An arginine on one of the target's helices stood out at this site, because all three binding loops of the starting nanobody met at it. The target was a MarR family winged helix-turn-helix transcriptional regulator from Rhodobacterales. Every structure and every verdict on binding here came from computation, not experiment.

Target sequence: MKVGQKMQSNFAAAILIEKIVRETYTKRSSTAIQPLQWSILRYLQRTPDAQCTMSMLANFLGLTHGPVVRAISTLVKRGLVEQTANLQDARSKTLTLTKAGHEALKLDPILGIASRIGSLPENDRQQFVKLVRSLAMYPVKEDLSENEVNTSN

Starting nanobody: QVQLVESGGGLAQAGGSLRLSCAASGRTLSGYDMAWFRQPPGKEREFVAAGFALDGATYYADSVKGRFTISRDNAKNTVYLQMNSLKPEDTAVYYCAASVWISFRSLRSGGYWGQGTQVTVSS

Folding the sequences together gives this model.
Amino acid sequence: MKVGQKMQSNFAAAILIEKIVRETYTKRSSTAIQPLQWSILRYLQRTPDAQCTMSMLANFLGLTHGPVVRAISTLVKRGLVEQTANLQDARSKTLTLTKAGHEALKLDPILGIASRIGSLPENDRQQFVKLVRSLAMYPVKEDLSENEVNTSN
Amino acid sequence: QVQLVESGGGLAQAGGSLRLSCAASGRTLSGYDMAWFRQPPGKEREFVAAGFALDGATYYADSVKGRFTISRDNAKNTVYLQMNSLKPEDTAVYYCAASVWISFRSLRSGGYWGQGTQVTVSS
Repeated sequence: MKVGQKMQSNFAAAILIEKIVRETYTKRSSTAIQPLQWSILRYLQRTPDAQCTMSMLANFLGLTHGPVVRAISTLVKRGLVEQTANLQDARSKTLTLTKAGHEALKLDPILGIASRIGSLPENDRQQFVKLVRSLAMYPVKEDLSENEVNTSN
Repeated sequence: QVQLVESGGGLAQAGGSLRLSCAASGRTLSGYDMAWFRQPPGKEREFVAAGFALDGATYYADSVKGRFTISRDNAKNTVYLQMNSLKPEDTAVYYCAASVWISFRSLRSGGYWGQGTQVTVSS
């Protein structure tokens, strides 16, 4: 029966994807930028306008405010992110990268994964990039009901 | 803040064509990943097409591949969906959406969305 072999190889590939990502963040110094903190820095780099708020970031990450607030606090203490009062709503703060935040992103561990992708034979590299995008846009059935309960209004 | 407004919807006959536009204001689209979604009558919103800003790649749902084309004009701050060989099952409200690092889940939870434009395809 060939169905079991296909399922086994799909499962193995999924496990390897998880391992590749986890291995990227293996540095364990007390000053190491943590995975959530890297996600915040990457988001702010792509959204350079001074309109990024805590709520927008939490919604993008799919997290409640608590973990995001703690990560931002650490990034501000390290001088990588700057909070300023929102001119139109004093209850929310605008988040931007500092110069140090931009420099830190030059050493982003995800670049190691990008380099490994770049080492594939060119035809395989092009196909891999295309397939990753296909997987990212593929609907997941759990998203069709439960995530709408948590959607920000 | 990005505001998105779709236009170009309307009535079409099966086999016909329509071109949808999504105009942005408040911020340039040139750095954003863009997508089109549609909501058929009585059904959940479903993915149609995406355009990725970093390398210009595109991705299409199987049901529209070969018939629909996403494109953008950064000078006009507008994204297009060219819809050819229309079918009655293409009848839906069409939405454009924008975000960075897009995936199906991240667009649904944290993207900027337009208000939609109706497309109706009669047989």

Residues are numbered sequentially along each chain, not by an antibody scheme. The arginine was target Arg46. It formed a salt bridge with Asp33 and a hydrogen bond with the backbone of Gly31, both in the binder's CDR1 loop, while Leu54 of CDR2 and Val100 and Trp101 of CDR3 lay against it. The binder also reached target Asn59 and Phe60, and the stretch from Arg133 to Pro139. Each variant was compared with the baseline, the best design up to that point.

## Positions 52 and 104

Changing Phe52 to Thr in CDR2 and Phe104 to Met in CDR3 was computed to be strongly unfavorable. Binder Phe52 had rested on target Arg133. Binder Phe104 had covered target Met137, Tyr138 and Pro139, with a backbone-to-backbone hydrogen bond to Ala136. The variant could not be placed reliably on the target. Losing two rings may have removed too much packing surface, but neither edit could be blamed alone.

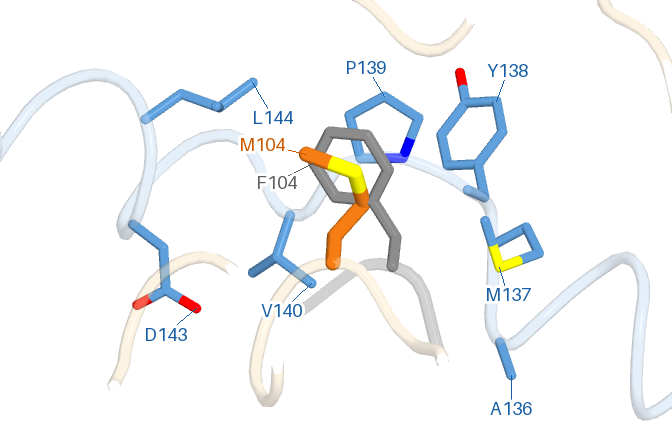
Phe104 to Met near target Ala136, Met137, Tyr138 and Pro139, with the old side chain gray, the new one orange and target residues blue. The close-ups each come from a single predicted structure, whose polar contacts are dashed; the discussion ignores those that don't recur across predictions.

## Positions 53 and 112

Ala53 to Gly in CDR2, with Tyr112 to Ile in CDR3, outperformed the baseline in silico. Binder residue 53 only grazed target Arg46 before and after, and Ile112 gave up the tyrosine's contact with target Met56. The contacts did not explain the gain. Both edits were carried forward.

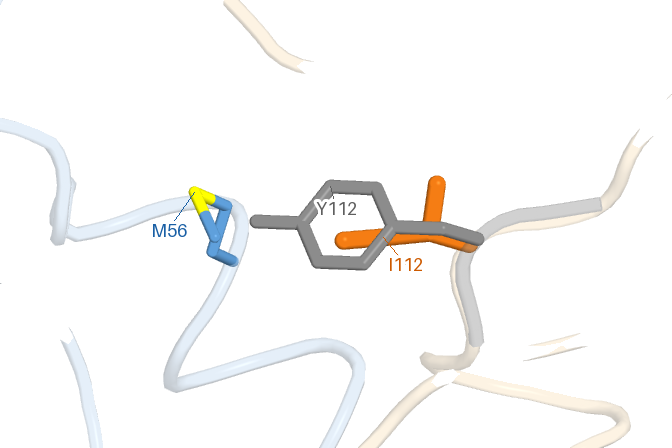
Tyr112 to Ile, shown with target Met56.

## Positions 105 and 109

The calculation heavily disfavored Arg105 to Phe combined with Ser109 to Gly, both in CDR3. In the baseline, binder Arg105 had paired with target Glu142, and Ser109 had hydrogen-bonded to the backbone of target Asn59. Neither replacement side chain could supply such polar contacts, which may be why no dependable binding arrangement emerged.

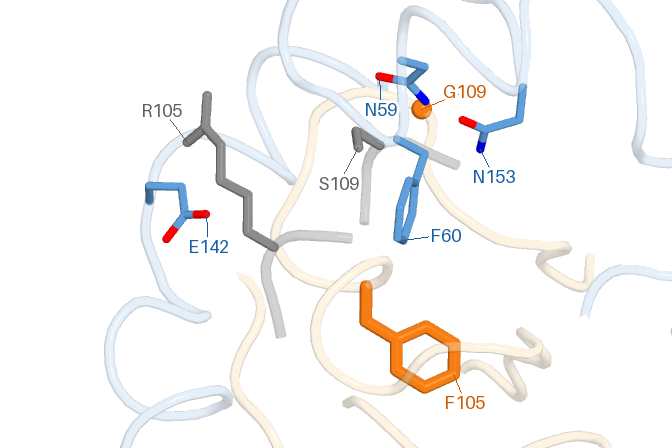
Ser109 to Gly and Arg105 to Phe, with target Asn59, Phe60 and Glu142.

## Positions 31 and 104

Gly31 to Leu in CDR1, together with Phe104 to Val, left predicted binding about the same. Binder Leu31 kept the backbone bond to target Arg46 and added packing on Pro48. Binder Val104 held on to target Ala136 and Met137 but no longer reached Tyr138 or Pro139. A gain may have offset a loss, or both edits may have been neutral. Neither was kept.

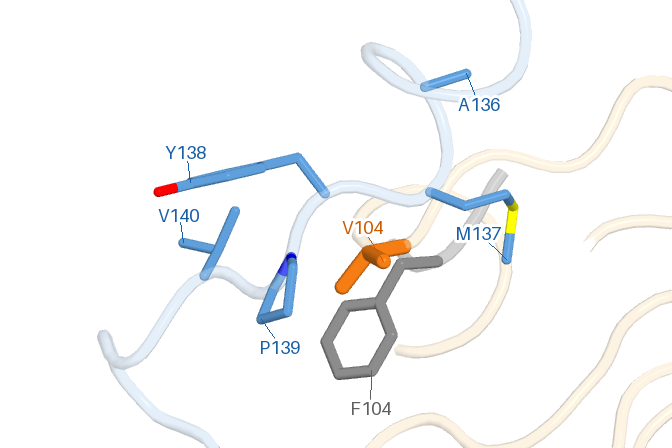
Phe104 to Val beside target Ala136 through Val140.

## Position 31

On its own, Gly31 to Val underperformed in silico. The backbone bond to target Arg46 survived, but the Pro48 contact seen with leucine was absent. Valine branches close to the backbone, so it may have constrained the loop while adding no useful packing.

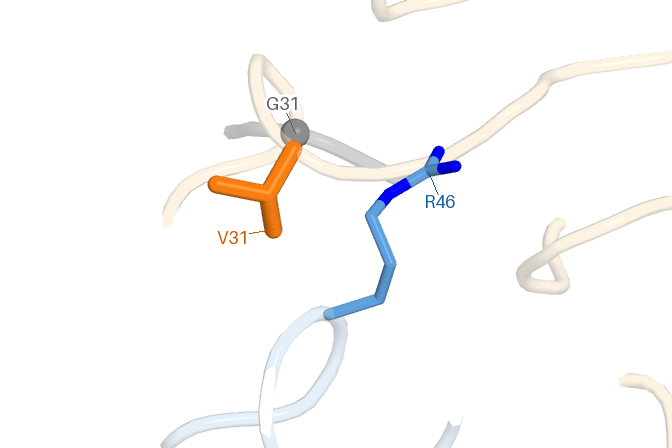
Gly31 to Val next to target Arg46.

## Positions 26 and 54

Gly26 to Lys in CDR1 and Leu54 to Phe in CDR2 were together predicted to diminish binding. Binder residue 26 had no lasting target contact in either form, and Phe54 lay on target Arg46 as leucine had. Binder Trp101 lost its hydrogen bond to the backbone of target Arg42, and Val100 replaced Ser106 against target Phe60. The bulkier ring may have nudged CDR3, though its effect was not isolated.

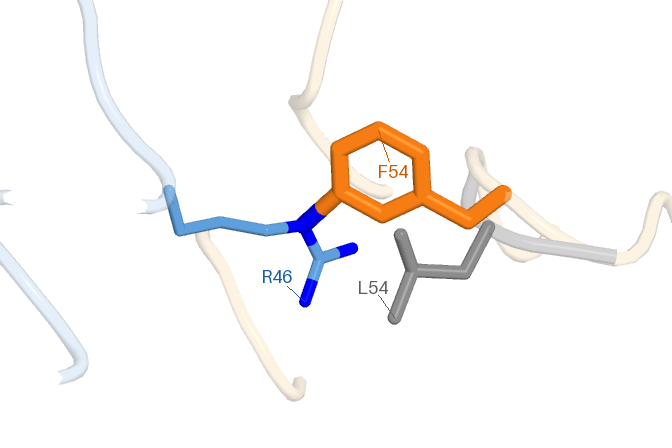
Leu54 to Phe next to target Arg46.

## Position 52

Phe52 to Tyr was favored by the calculation and entered the baseline. The ring stayed on target Arg133, and an added hydroxyl plausibly suited that charged neighbor. No new hydrogen bond appeared, however. Binder framework residue Phe37 gained contact with target Met137, while several CDR3 contacts lapsed, including the Arg105 salt bridge. The edit clearly earned the credit, but the mechanism remained uncertain.

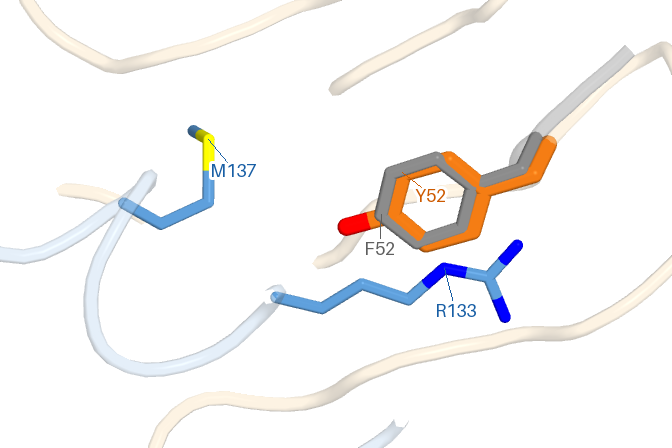
Phe52 to Tyr with target Arg133 and Met137.

## Position 110

Gly110 to Arg in CDR3 was computed to be unfavorable. Where glycine had only brushed target Asn59 and Phe60, arginine lay against both and Gly62, and its backbone bonded to Asn59. Elsewhere, binder Arg27 lost its salt bridge to target Asp49, Trp101 its bond to target Arg42, and Ser106 its contact with target Phe60. The local gains seemed to come at the expense of the wider fit.

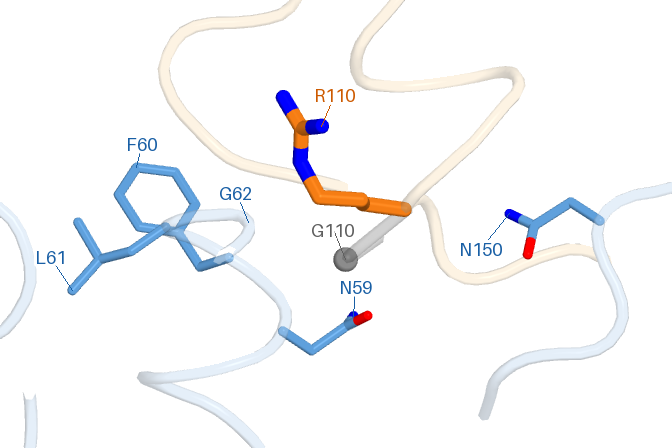
Gly110 to Arg beside target Asn59, Phe60 and Gly62.

## Positions 27 and 54

A variant carrying Arg27 to Lys in CDR1 and Leu54 to Val underperformed the baseline in silico. Binder Arg27 had touched target Gln51 and formed a salt bridge with Asp49, whereas lysine held neither despite its matching charge. The shorter Val54 merely skimmed target Arg46 and Arg133. Reduced reach at either position could have been responsible.

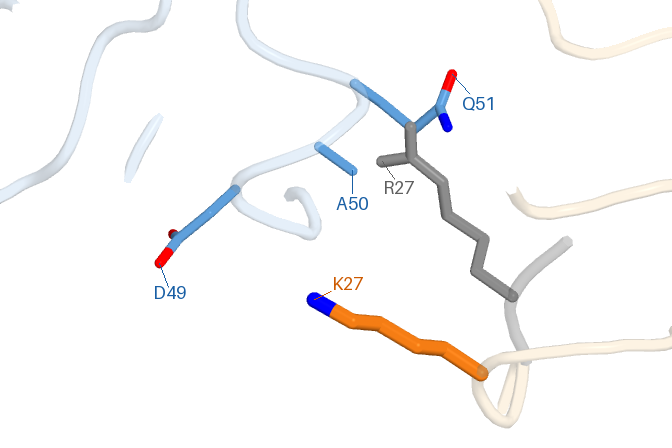
Arg27 to Lys near target Asp49, Ala50 and Gln51.

## Positions 59 and 112

Tyr59 to Ile in CDR2, paired with Ile112 to Phe, was predicted to boost binding. Binder Tyr59 had hydrogen-bonded to target Ser134 and leaned on it and Met137. Isoleucine settled against Arg133 instead, perhaps suiting the nonpolar stem of that side chain. Binder Phe112 made faint contact with target Asp49 and Met56. Both edits were retained, with their shares of the gain unknown. The bond from binder Trp101 to target Arg42 vanished here too, suggesting it was dispensable.

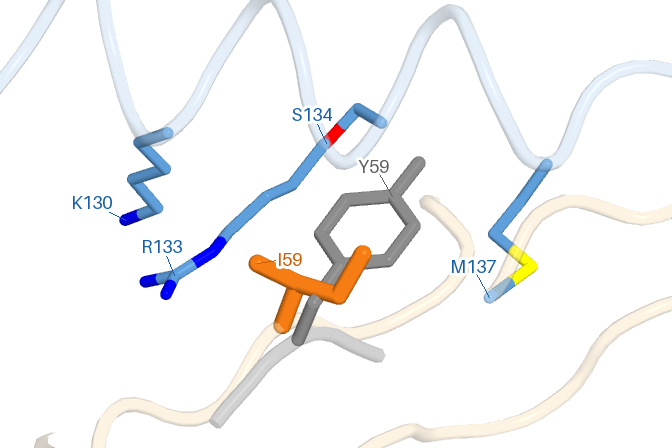
Tyr59 to Ile among target Lys130, Arg133, Ser134 and Met137.

## Position 100

Val100 to Asp in CDR3 was predicted to diminish binding sharply. Valine had fitted against target Tyr43 and Arg46. Aspartate lost Tyr43 and, although it still touched Arg46 and bonded to it through its backbone, formed no salt bridge. Binder Arg27 also stopped packing on target Asp49. The likely cost was stripping water from a charge placed in a spot suited to a nonpolar group.

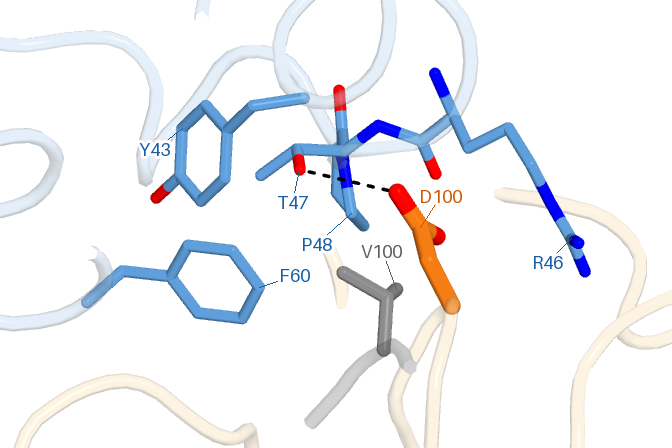
Val100 to Asp with target Tyr43, Arg46 and Phe60.

## Positions 104 and 106

Phe104 to Gly plus Ser106 to Arg, both in CDR3, was strongly disfavored by the calculation, which found no trustworthy placement for the binder. Glycine removed the side chain covering target Met137 through Pro139, and arginine put a long, charged group where serine had sat against target Phe60. Lost packing, crowding or both could account for the result.

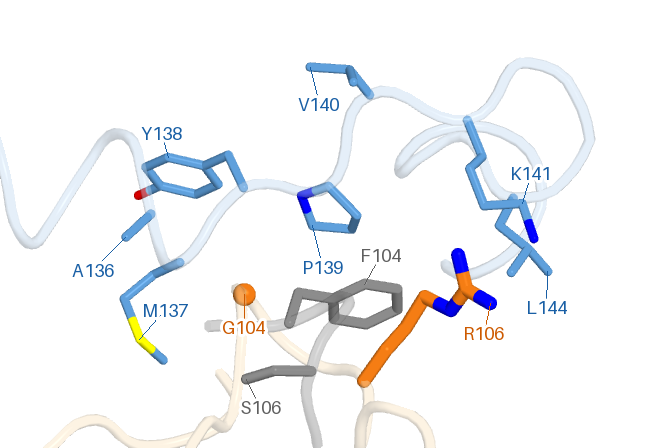
Phe104 to Gly and Ser106 to Arg, with target Ala136 through Lys141.

## Positions 33 and 110

Combining Asp33 to Glu with Gly110 to Arg was computed to be unfavorable. Binder Glu33 preserved the salt bridge to target Arg46, and Trp101 gained packing on target Arg42 and Tyr43. This time Arg110 found no stable partner. Since that edit had already fared poorly alone, the result said little about glutamate.

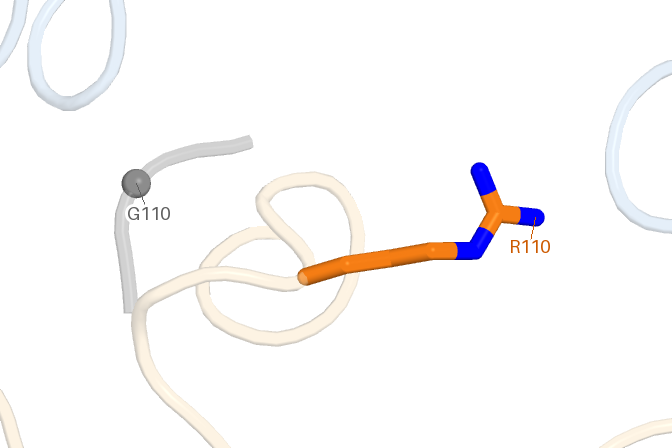
Gly110 to Arg, with the old binder laid onto the new pose and no target residue near enough to be drawn.

## Positions 32 and 52

The calculation disfavored Tyr32 to Met in CDR1 alongside Tyr52 to Trp. Binder Met32 lost the tyrosine's packing on target Pro48 and only grazed Arg46. Binder Trp52 spanned target Arg133 and Met137, while Phe104 slipped off target Tyr138. The larger ring's extra reach may not have repaid those losses.

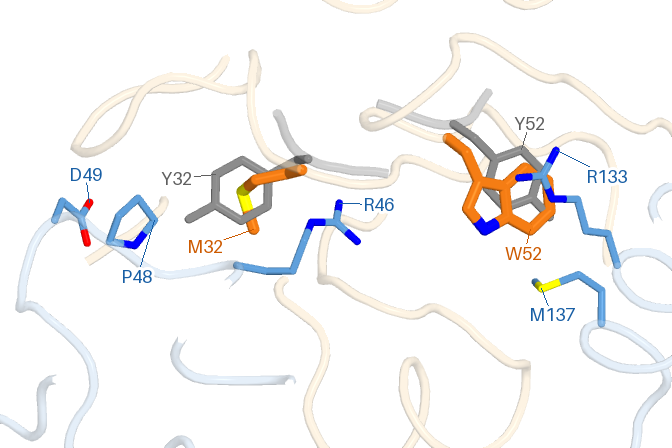
Tyr52 to Trp and Tyr32 to Met, with target Arg46, Pro48, Arg133 and Met137.

## Positions 107 and 109

Two CDR3 edits, Leu107 to Trp and Ser109 to Leu, together underperformed in silico. Binder Leu107 had nestled against target Met137, but tryptophan made no consistent contact, perhaps being too large. Binder Leu109 traded the hydrogen bond to target Asn59 for glancing contacts with Asn59, Phe60 and Gly62.

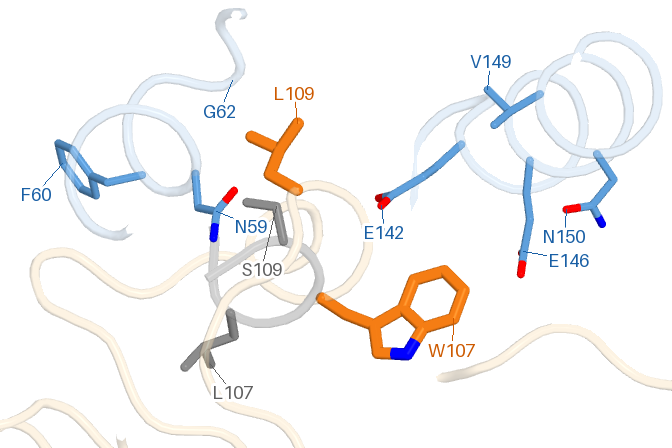
Ser109 to Leu and Leu107 to Trp, with target Asn59, Phe60, Gly62 and Glu142.

## Position 109

Ser109 to His was computed to be roughly neutral and was not adopted. Histidine gave up the bond to target Asn59 and rested on Gly62 instead. That bond therefore looked replaceable, so its loss may not have been the main problem in the earlier pairs.

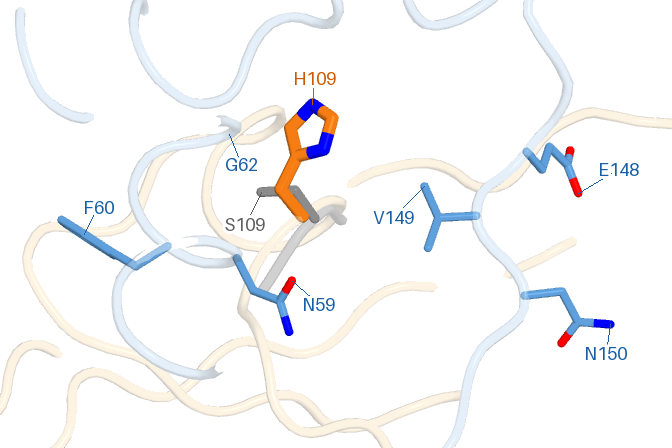
Ser109 to His near target Asn59, Phe60 and Gly62.

## The resulting design

The best design overall carried Phe52 to Tyr, Ala53 to Gly, Tyr59 to Ile and Tyr112 to Phe. It greatly outperformed the starting nanobody in silico, and its interface was predicted with confidence.

Final nanobody: QVQLVESGGGLAQAGGSLRLSCAASGRTLSGYDMAWFRQPPGKEREFVAAGYGLDGATIYADSVKGRFTISRDNAKNTVYLQMNSLKPEDTAVYYCAASVWISFRSLRSGGFWGQGTQVTVSS

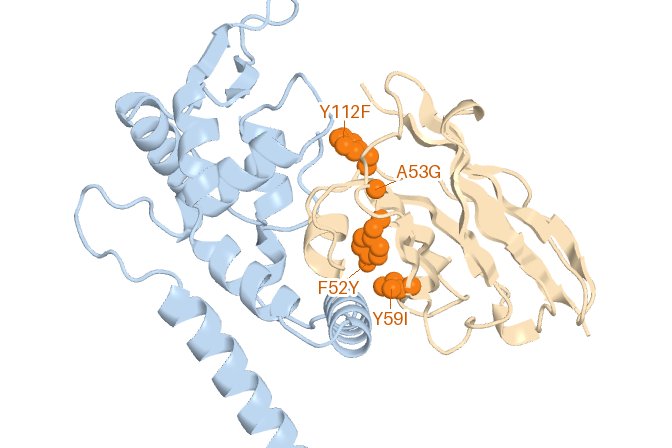
The whole final complex, with the target pale blue, the binder pale orange and side chains that differ from the start as orange spheres.

Around target Arg46, the predictions favored an acidic partner at binder position 33, glycine at 31, and nonpolar packing from Leu54, Val100 and Trp101. Binder Arg27 and Tyr32 extended this patch to target Asp49 and Pro48. At target Arg133, the favored arrangement was tyrosine at binder position 52, alongside Ile59 and a salt bridge from Asp55. Target Met137 was covered by the hydrophobic binder residues Phe47, Ile102, Phe104 and Leu107. Position 104 also supplied a backbone bond to target Ala136, and accepted valine in one pairing. Binder Arg105 met target Glu142, while the small Ser106 sat against target Phe60.

The clearest things to avoid, according to single edits in these predictions, were aspartate at binder position 100, arginine at 110 and valine at 31. Paired edits gave less specific warnings against replacing Arg27, Leu54, Arg105 or Leu107, or removing the side chain at 104. Overall, the predictions favored well-fitted nonpolar side chains, with charges placed where they could form salt bridges.